# Side-chain requirements for a minibinder against a Schaalia septum formation protein

The target was a septum formation protein from *Schaalia*, possibly a single domain of it. Its binding site comprised a strand available for backbone pairing, a helix bearing acidic and aromatic residues, and polar loops rich in aspartate. All structures and binding effects described here were computed rather than measured.

Target sequence: MNVTPHRKGVLPAAIRWAFAATSVALLLSSCSQSLILHLKEGQCVNLPAEASAATIDVLPCTSAHDAEIVGIEEITENALPPESTLEELAFTQCHAHFTRYIGVDANDSQLDAMWLLPTPASWKAGDRSIVCLAVVSDDSPLTASVKDTHY

Starting minibinder, 86 residues: MKLRSPLDYYKSQKDETKEILLVYEKNEKKLDKMKSKEEVKEFYKKKFGEDWELAYEFYQTIEKAKRLSEKRYKELKKELKEDLGL

Folding the sequences together gives this model.
């Protein structure tokens, strides 16, 4: 059930001075990463190398990717629920989203359910979502959407 | 945000999962001979009463791992036992 991170080479360089390069490069800007707060059902993503992350790579479902978003469950409580409550809610709701989205129960699928949960830090930054994911059970990449595939 | 899986849910139910794993292992051969999901559900209802659903979901999860790869099945059980203190 473990997802293998695909991120490589993260050494920071002292390249903070690229600001002089050009403001123009900003327009070609960073289409490869999305804030977790803007994720939507149907997006295909690569999962971060770290267990906790503020951003996630969104890419075309026809490109090799780690996971597909099968649903978003909004948390309506005013305070971040206890972790055990989040895990139970995610387990129940993400399996339901998985079945609706793919057409087959996760226990009968070649795919597994996983989810992204808020942390205290992301909650403080406005995160109110459980992001429900489908991944391949053997950690192979996906190269197409799994919606309605019964896969 | 942090990435989580059904395994993390089962670990969060530590005492329940420990009992469920022990029952599964003790009865693995009997469970393997059952011919329908309904028969397995009845087994778990008898063993766990009203709280049977967690045990049945765990059974389905571990049986899926077993079907996909004997290596992954053994690794899953080992990880659970280490985490649960078995």

The binder's short N-terminal strand paired with the target backbone at Trp115 and Leu117. Its first helix lay against target Phe91, while its fourth and fifth helices met the loops around target Asn107 and Asp138. Each variant was compared with the parent sequence, the best design at that point, and its swaps were carried forward only if it came out ahead.

## The Asn107 loop and its surroundings

The predicted effect of Gln60Tyr, in the binder's fourth helix, was negative. Tyrosine rested against target Asn107 as glutamine had, finding no new partner, while binder Arg72 lost its salt bridge to target Asp139.

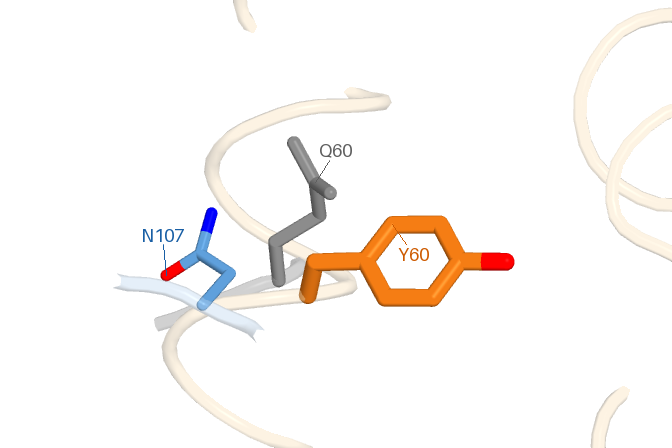
Gln60Tyr beside target Asn107, with the old side chain in gray, the new one in orange and the target's residues in blue. In every panel, a dashed line is a polar contact in that particular model; the text goes by what most predictions agree on, which may be fewer bonds.

Asp8Arg/Gln60Tyr came out far behind in the prediction. Tyr60 now also reached target Phe91 and His95 and hydrogen-bonded to Asp105 and the Asn107 backbone, whereas Arg8, in the first helix, lost aspartate's marginal contact with target Glu87. Comparison with the previous variant implicated Asp8Arg in the further decline, although the contacts did not explain it.

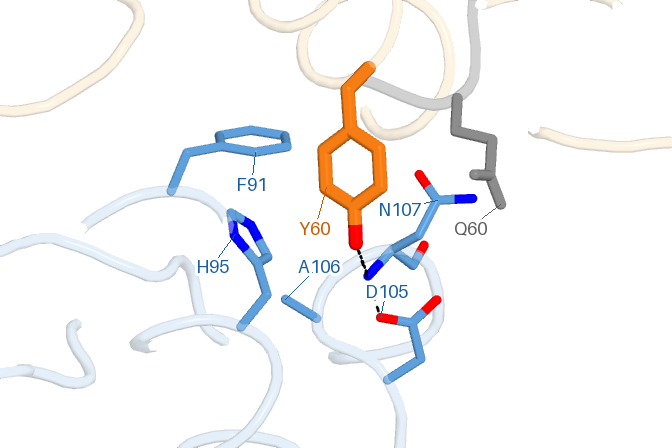
Gln60Tyr among target Phe91, His95, Asp105 and Asn107.

With Leu68Asp/Arg72Gly/Glu79Gln, predicted binding was reduced. Asp68 brought a negative charge near target Asp112, and Gly72 gave up arginine's contacts with target Asp138 and Asp139. Binder position 79 stayed clear of the interface, but Lys64 lost hydrogen bonds to the target backbone. Repulsion and the missing salt bridge were plausible causes.

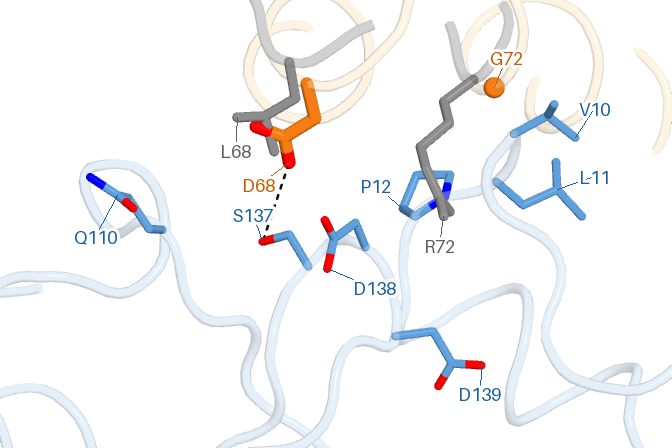
Arg72Gly and Leu68Asp near target Gln110, Ser137, Asp138 and Asp139.

## The paired strand and first helix

Arg4Ser/Arg72Lys improved predicted binding and became the parent sequence. On the binder strand, Ser4 exchanged arginine's salt bridges to target Glu83 and Glu87 for a hydrogen bond to Glu87, keeping the backbone pairing with Trp115. Lys72 preserved the bridge to target Asp139 and added a hydrogen bond to the Ser137 backbone. Well-placed polar groups may have outweighed the lost charge, but neither swap was tested alone.

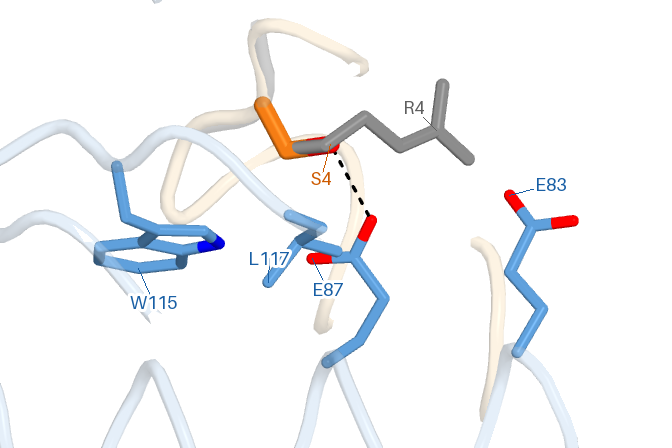
Arg4Ser with target Glu83, Glu87, Trp115 and Leu117.

The Pro6Leu/Leu76Asn variant was predicted to bind much more weakly, and could not be placed reliably on the target. Pro6 had nestled against target Phe91 and Trp115, whereas Leu76 had no lasting contact. Losing the proline, whose rigid ring suits the start of a helix, was the likelier cause.

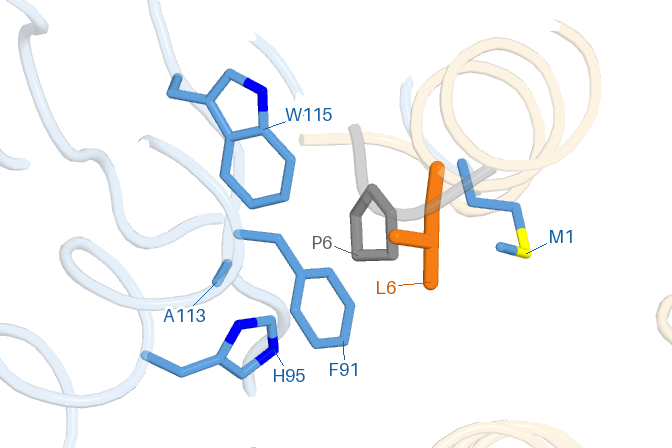
Pro6Leu, overlaid on the parent sequence's pose, near target Phe91, His95 and Trp115.

Lys2Arg left predicted binding essentially unchanged and was not retained. Arginine kept the backbone pairing with target Leu117 and the salt bridge to Glu87, though not that to Glu83, suggesting that either basic side chain could serve.

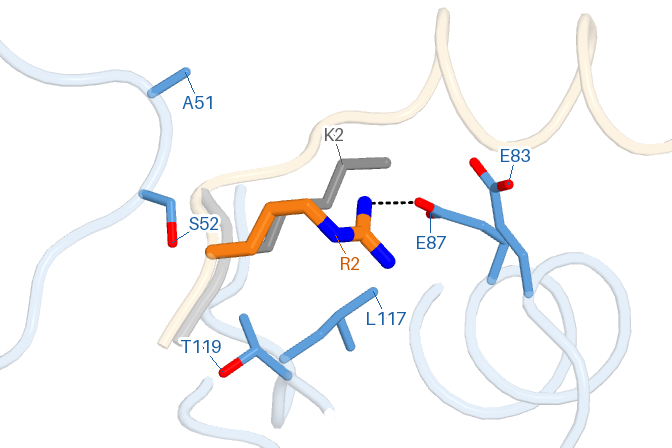
Lys2Arg beside target Glu83, Glu87 and Leu117.

For Lys2Phe/Pro6Arg/Ser12Asn, the predicted effect was strongly negative. Phe2 lay against target Ala51 but could not form lysine's salt bridges, and Asn12 largely lost serine's packing against target Ser84 and Glu87. Arg6 kept the aromatic contacts and gained polar ones with target Asn107 and Asp112, which apparently did not compensate.

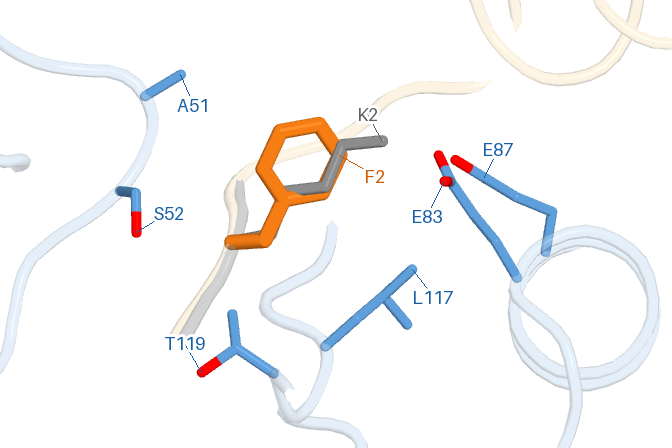
Lys2Phe with target Ala51, Glu83, Glu87 and Leu117.

## The acidic helix and the Asp138 loop

Asp8Tyr/Leu76Lys came out behind in the prediction. Tyr8 removed a like-charge pairing with target Glu87 but only grazed that residue, and Lys76 gained just a marginal contact with target Asp112. Neither change clearly accounted for the decline.

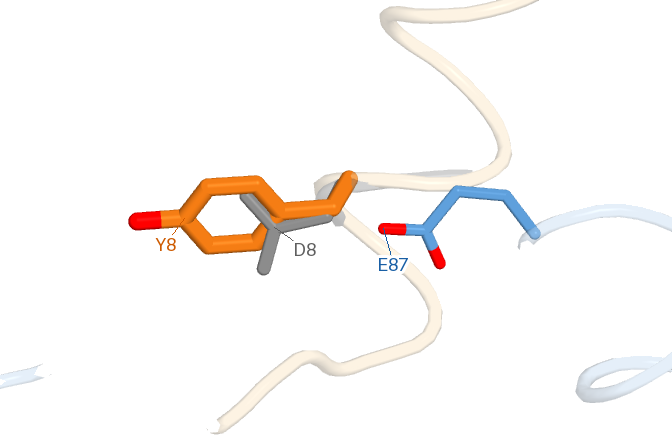
Asp8Tyr next to target Glu87.

The Leu68Val variant was predicted to bind more tightly and was carried forward. Leucine, in the binder's fourth helix, had scarcely reached target Ser137, whereas valine packed against both Ser137 and Asp138. A compact, uncharged side chain seemed to fit this loop better.

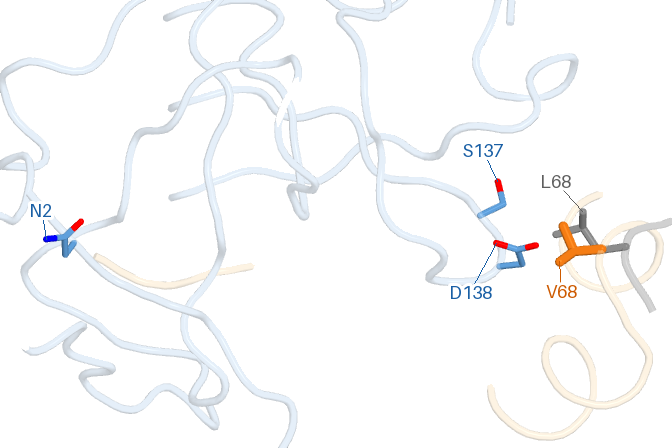
Leu68Val beside target Ser137 and Asp138.

Asp8Leu sharply reduced predicted binding. Leucine removed the like charge beside target Glu87 but hardly touched it, and binder Lys2 lost its salt bridge to that glutamate. Despite the apparent repulsion, Asp8 may have helped organize the neighboring charges or stabilize the beginning of its helix.

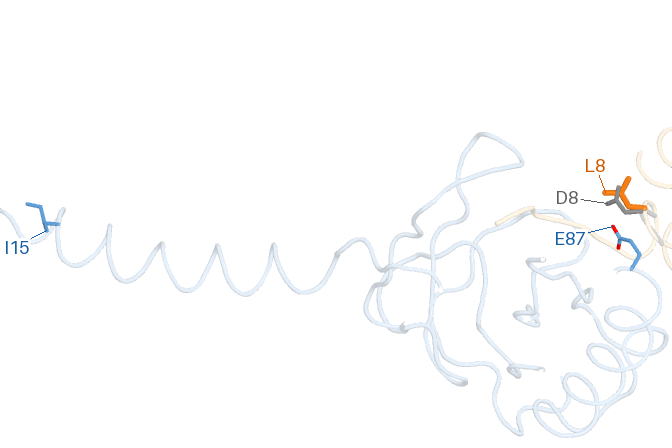
Asp8Leu with target Ile15 and Glu87.

Tyr10Phe/Gln13Lys/Leu54Phe had a positive predicted effect and became the parent sequence. Lys13, just beyond the first helix, formed a salt bridge with target Glu88 where glutamine had no stable partner. Phe10 maintained the packing against target Phe91, and position 54 remained outside the interface. The new bridge was the most visible explanation, although no variant isolated it.

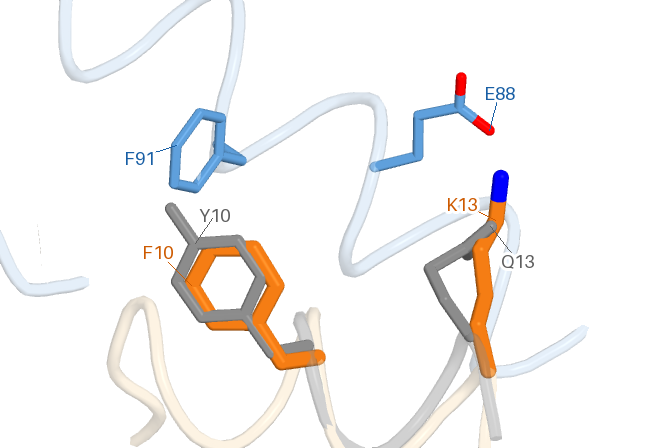
Tyr10Phe and Gln13Lys facing target Glu88 and Phe91.

## Hydrophobic packing and polar loop contacts

Predicted binding was reduced by Met1Gln/Leu3Ala/Pro6Gln. Gln1 added hydrogen bonds to target Asp127 and Ser129, but Ala3 lost leucine's close packing against target Leu47, Met114 and Leu116. Gln6 no longer met target Trp115, and binder Phe10 withdrew from Phe91. The loss of hydrophobic burial probably outweighed the polar gains.

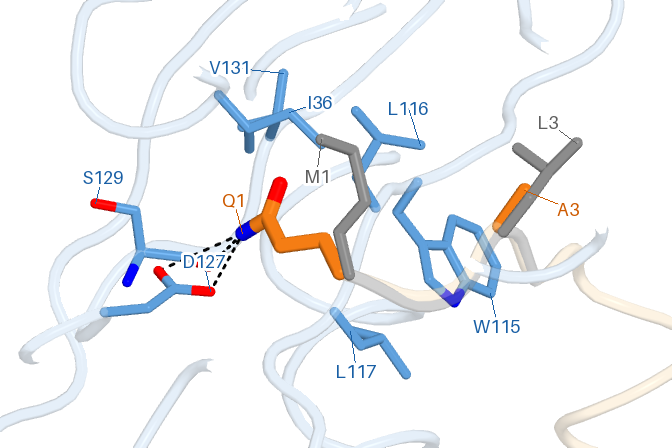
Met1Gln and Leu3Ala near target Ile36, Leu116, Asp127 and Ser129.

Pro6Lys/Glu57Gln/Val68Lys fell far behind in the prediction. Lys6 and the fourth helix's Gln57 kept their aromatic contacts and gained hydrogen bonds to target Asn107, while Lys68 lost valine's packing against target Asp138. Binder Lys2 and Lys64 also lost their bonds to target Glu87 and Ser137, respectively, suggesting a poorer overall fit.

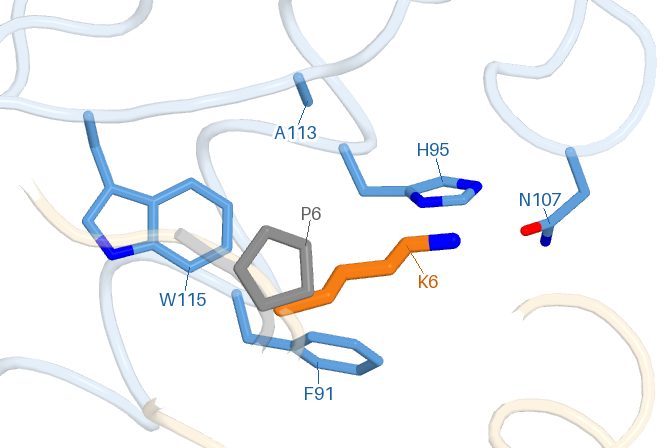
Pro6Lys among target Phe91, Asn107 and Trp115.

Much weaker binding was predicted for Lys13Tyr/Thr61His/Lys64Leu. Lys64 had bridged to target Asp112 and hydrogen-bonded to Ser137 and the backbones of Ala106, Ser109 and Leu111. Leucine, lacking an ammonium group, could make none of these bonds, which was probably the main cost. Tyr13 also replaced the salt bridge to target Glu88 with a hydrogen bond, while position 61 stayed peripheral.

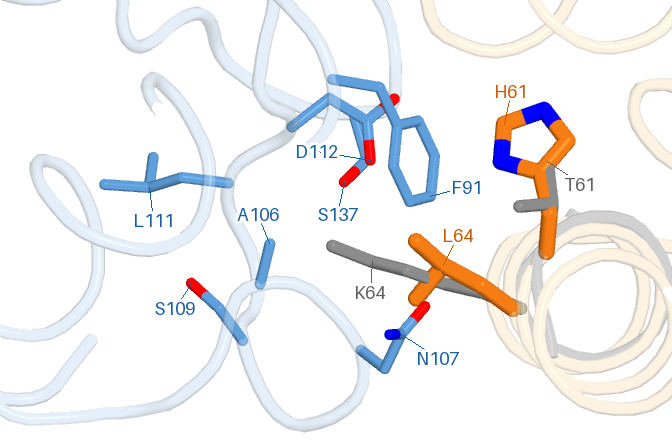
Lys64Leu and Thr61His with target Ala106, Asn107, Ser109, Leu111 and Asp112.

The predicted effect of Ser4Thr/Asp8Glu/Phe10Leu was strongly negative. Thr4 kept the strand pairing but lost the hydrogen bond to target Glu87, Glu8 only brushed that residue, and Leu10 lost contact with target Phe91. The salt bridge from binder Lys2 to Glu87 disappeared as well, so these chemically modest swaps may have had a cumulative cost.

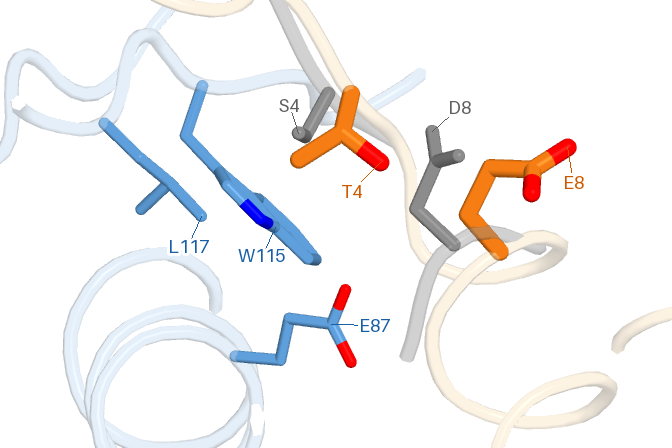
Ser4Thr and Asp8Glu beside target Glu87, Trp115 and Leu117.

Met1Gln/Phe10Tyr/Lys72His came out behind in the prediction. Gln1 again bonded to target Asp127 and Ser129, and Tyr10 still met target Phe91. His72 kept the hydrogen bond to target Ser137 and touched Asp138, but lost the bridge to Asp139. Histidine's largely neutral ring may have contributed, though the swaps could not be separated.

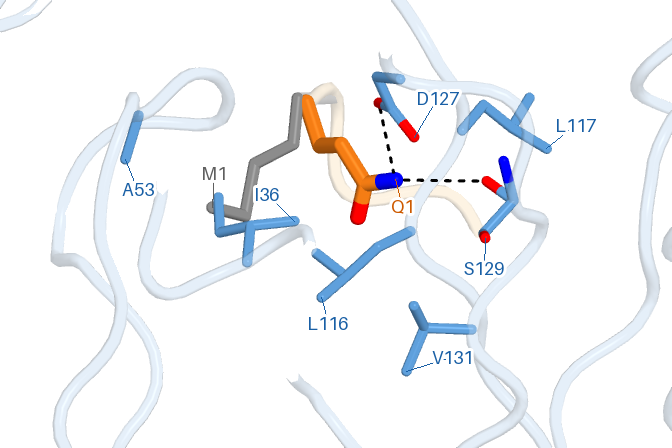
Met1Gln among target Ile36, Leu116, Asp127 and Ser129.

## The interface as a whole

The best design combined Arg4Ser/Tyr10Phe/Gln13Lys/Leu54Phe/Leu68Val/Arg72Lys. It came out far ahead of the starting design in the prediction, with a confidently modelled interface.

Final sequence: MKLSSPLDYFKSKKDETKEILLVYEKNEKKLDKMKSKEEVKEFYKKKFGEDWEFAYEFYQTIEKAKRVSEKKYKELKKELKEDLGL

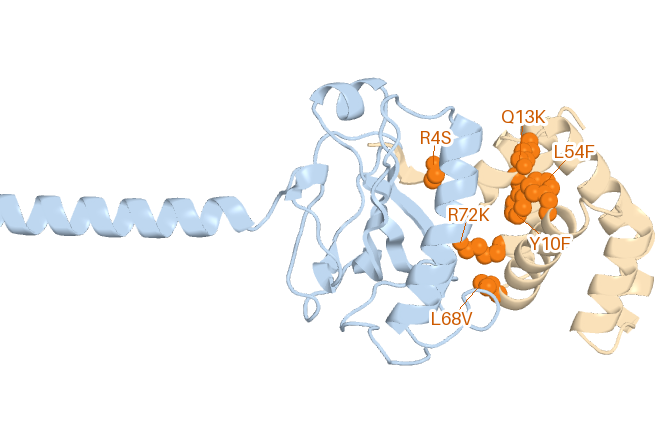
The final complex, with the target in pale blue, the binder in pale orange and side chains that differ from the start as orange spheres.

The predictions favored a binder strand paired with target Trp115 and Leu117, carrying hydrophobic Met1 and Leu3, a basic residue at position 2 and serine at position 4. In the first helix, they favored Pro6 and aromatic rings at positions 9 and 10 around target Phe91. Binder lysines at 13, 64 and 72 complemented target Glu88, Asp112 and Asp139, with Lys64 also gripping the target backbone, and a compact valine suited position 68.

The changes to avoid, on these predictions, were replacing binder Pro6 or Asp8, shrinking Leu3, placing a charge at position 68 and removing the positive charge at 2, 13, 64 or 72. Only the Asp8 effect was isolated, and the rest were inferred from combined swaps. Additional hydrogen bonds were no assurance of tighter predicted binding when existing packing or salt bridges were lost.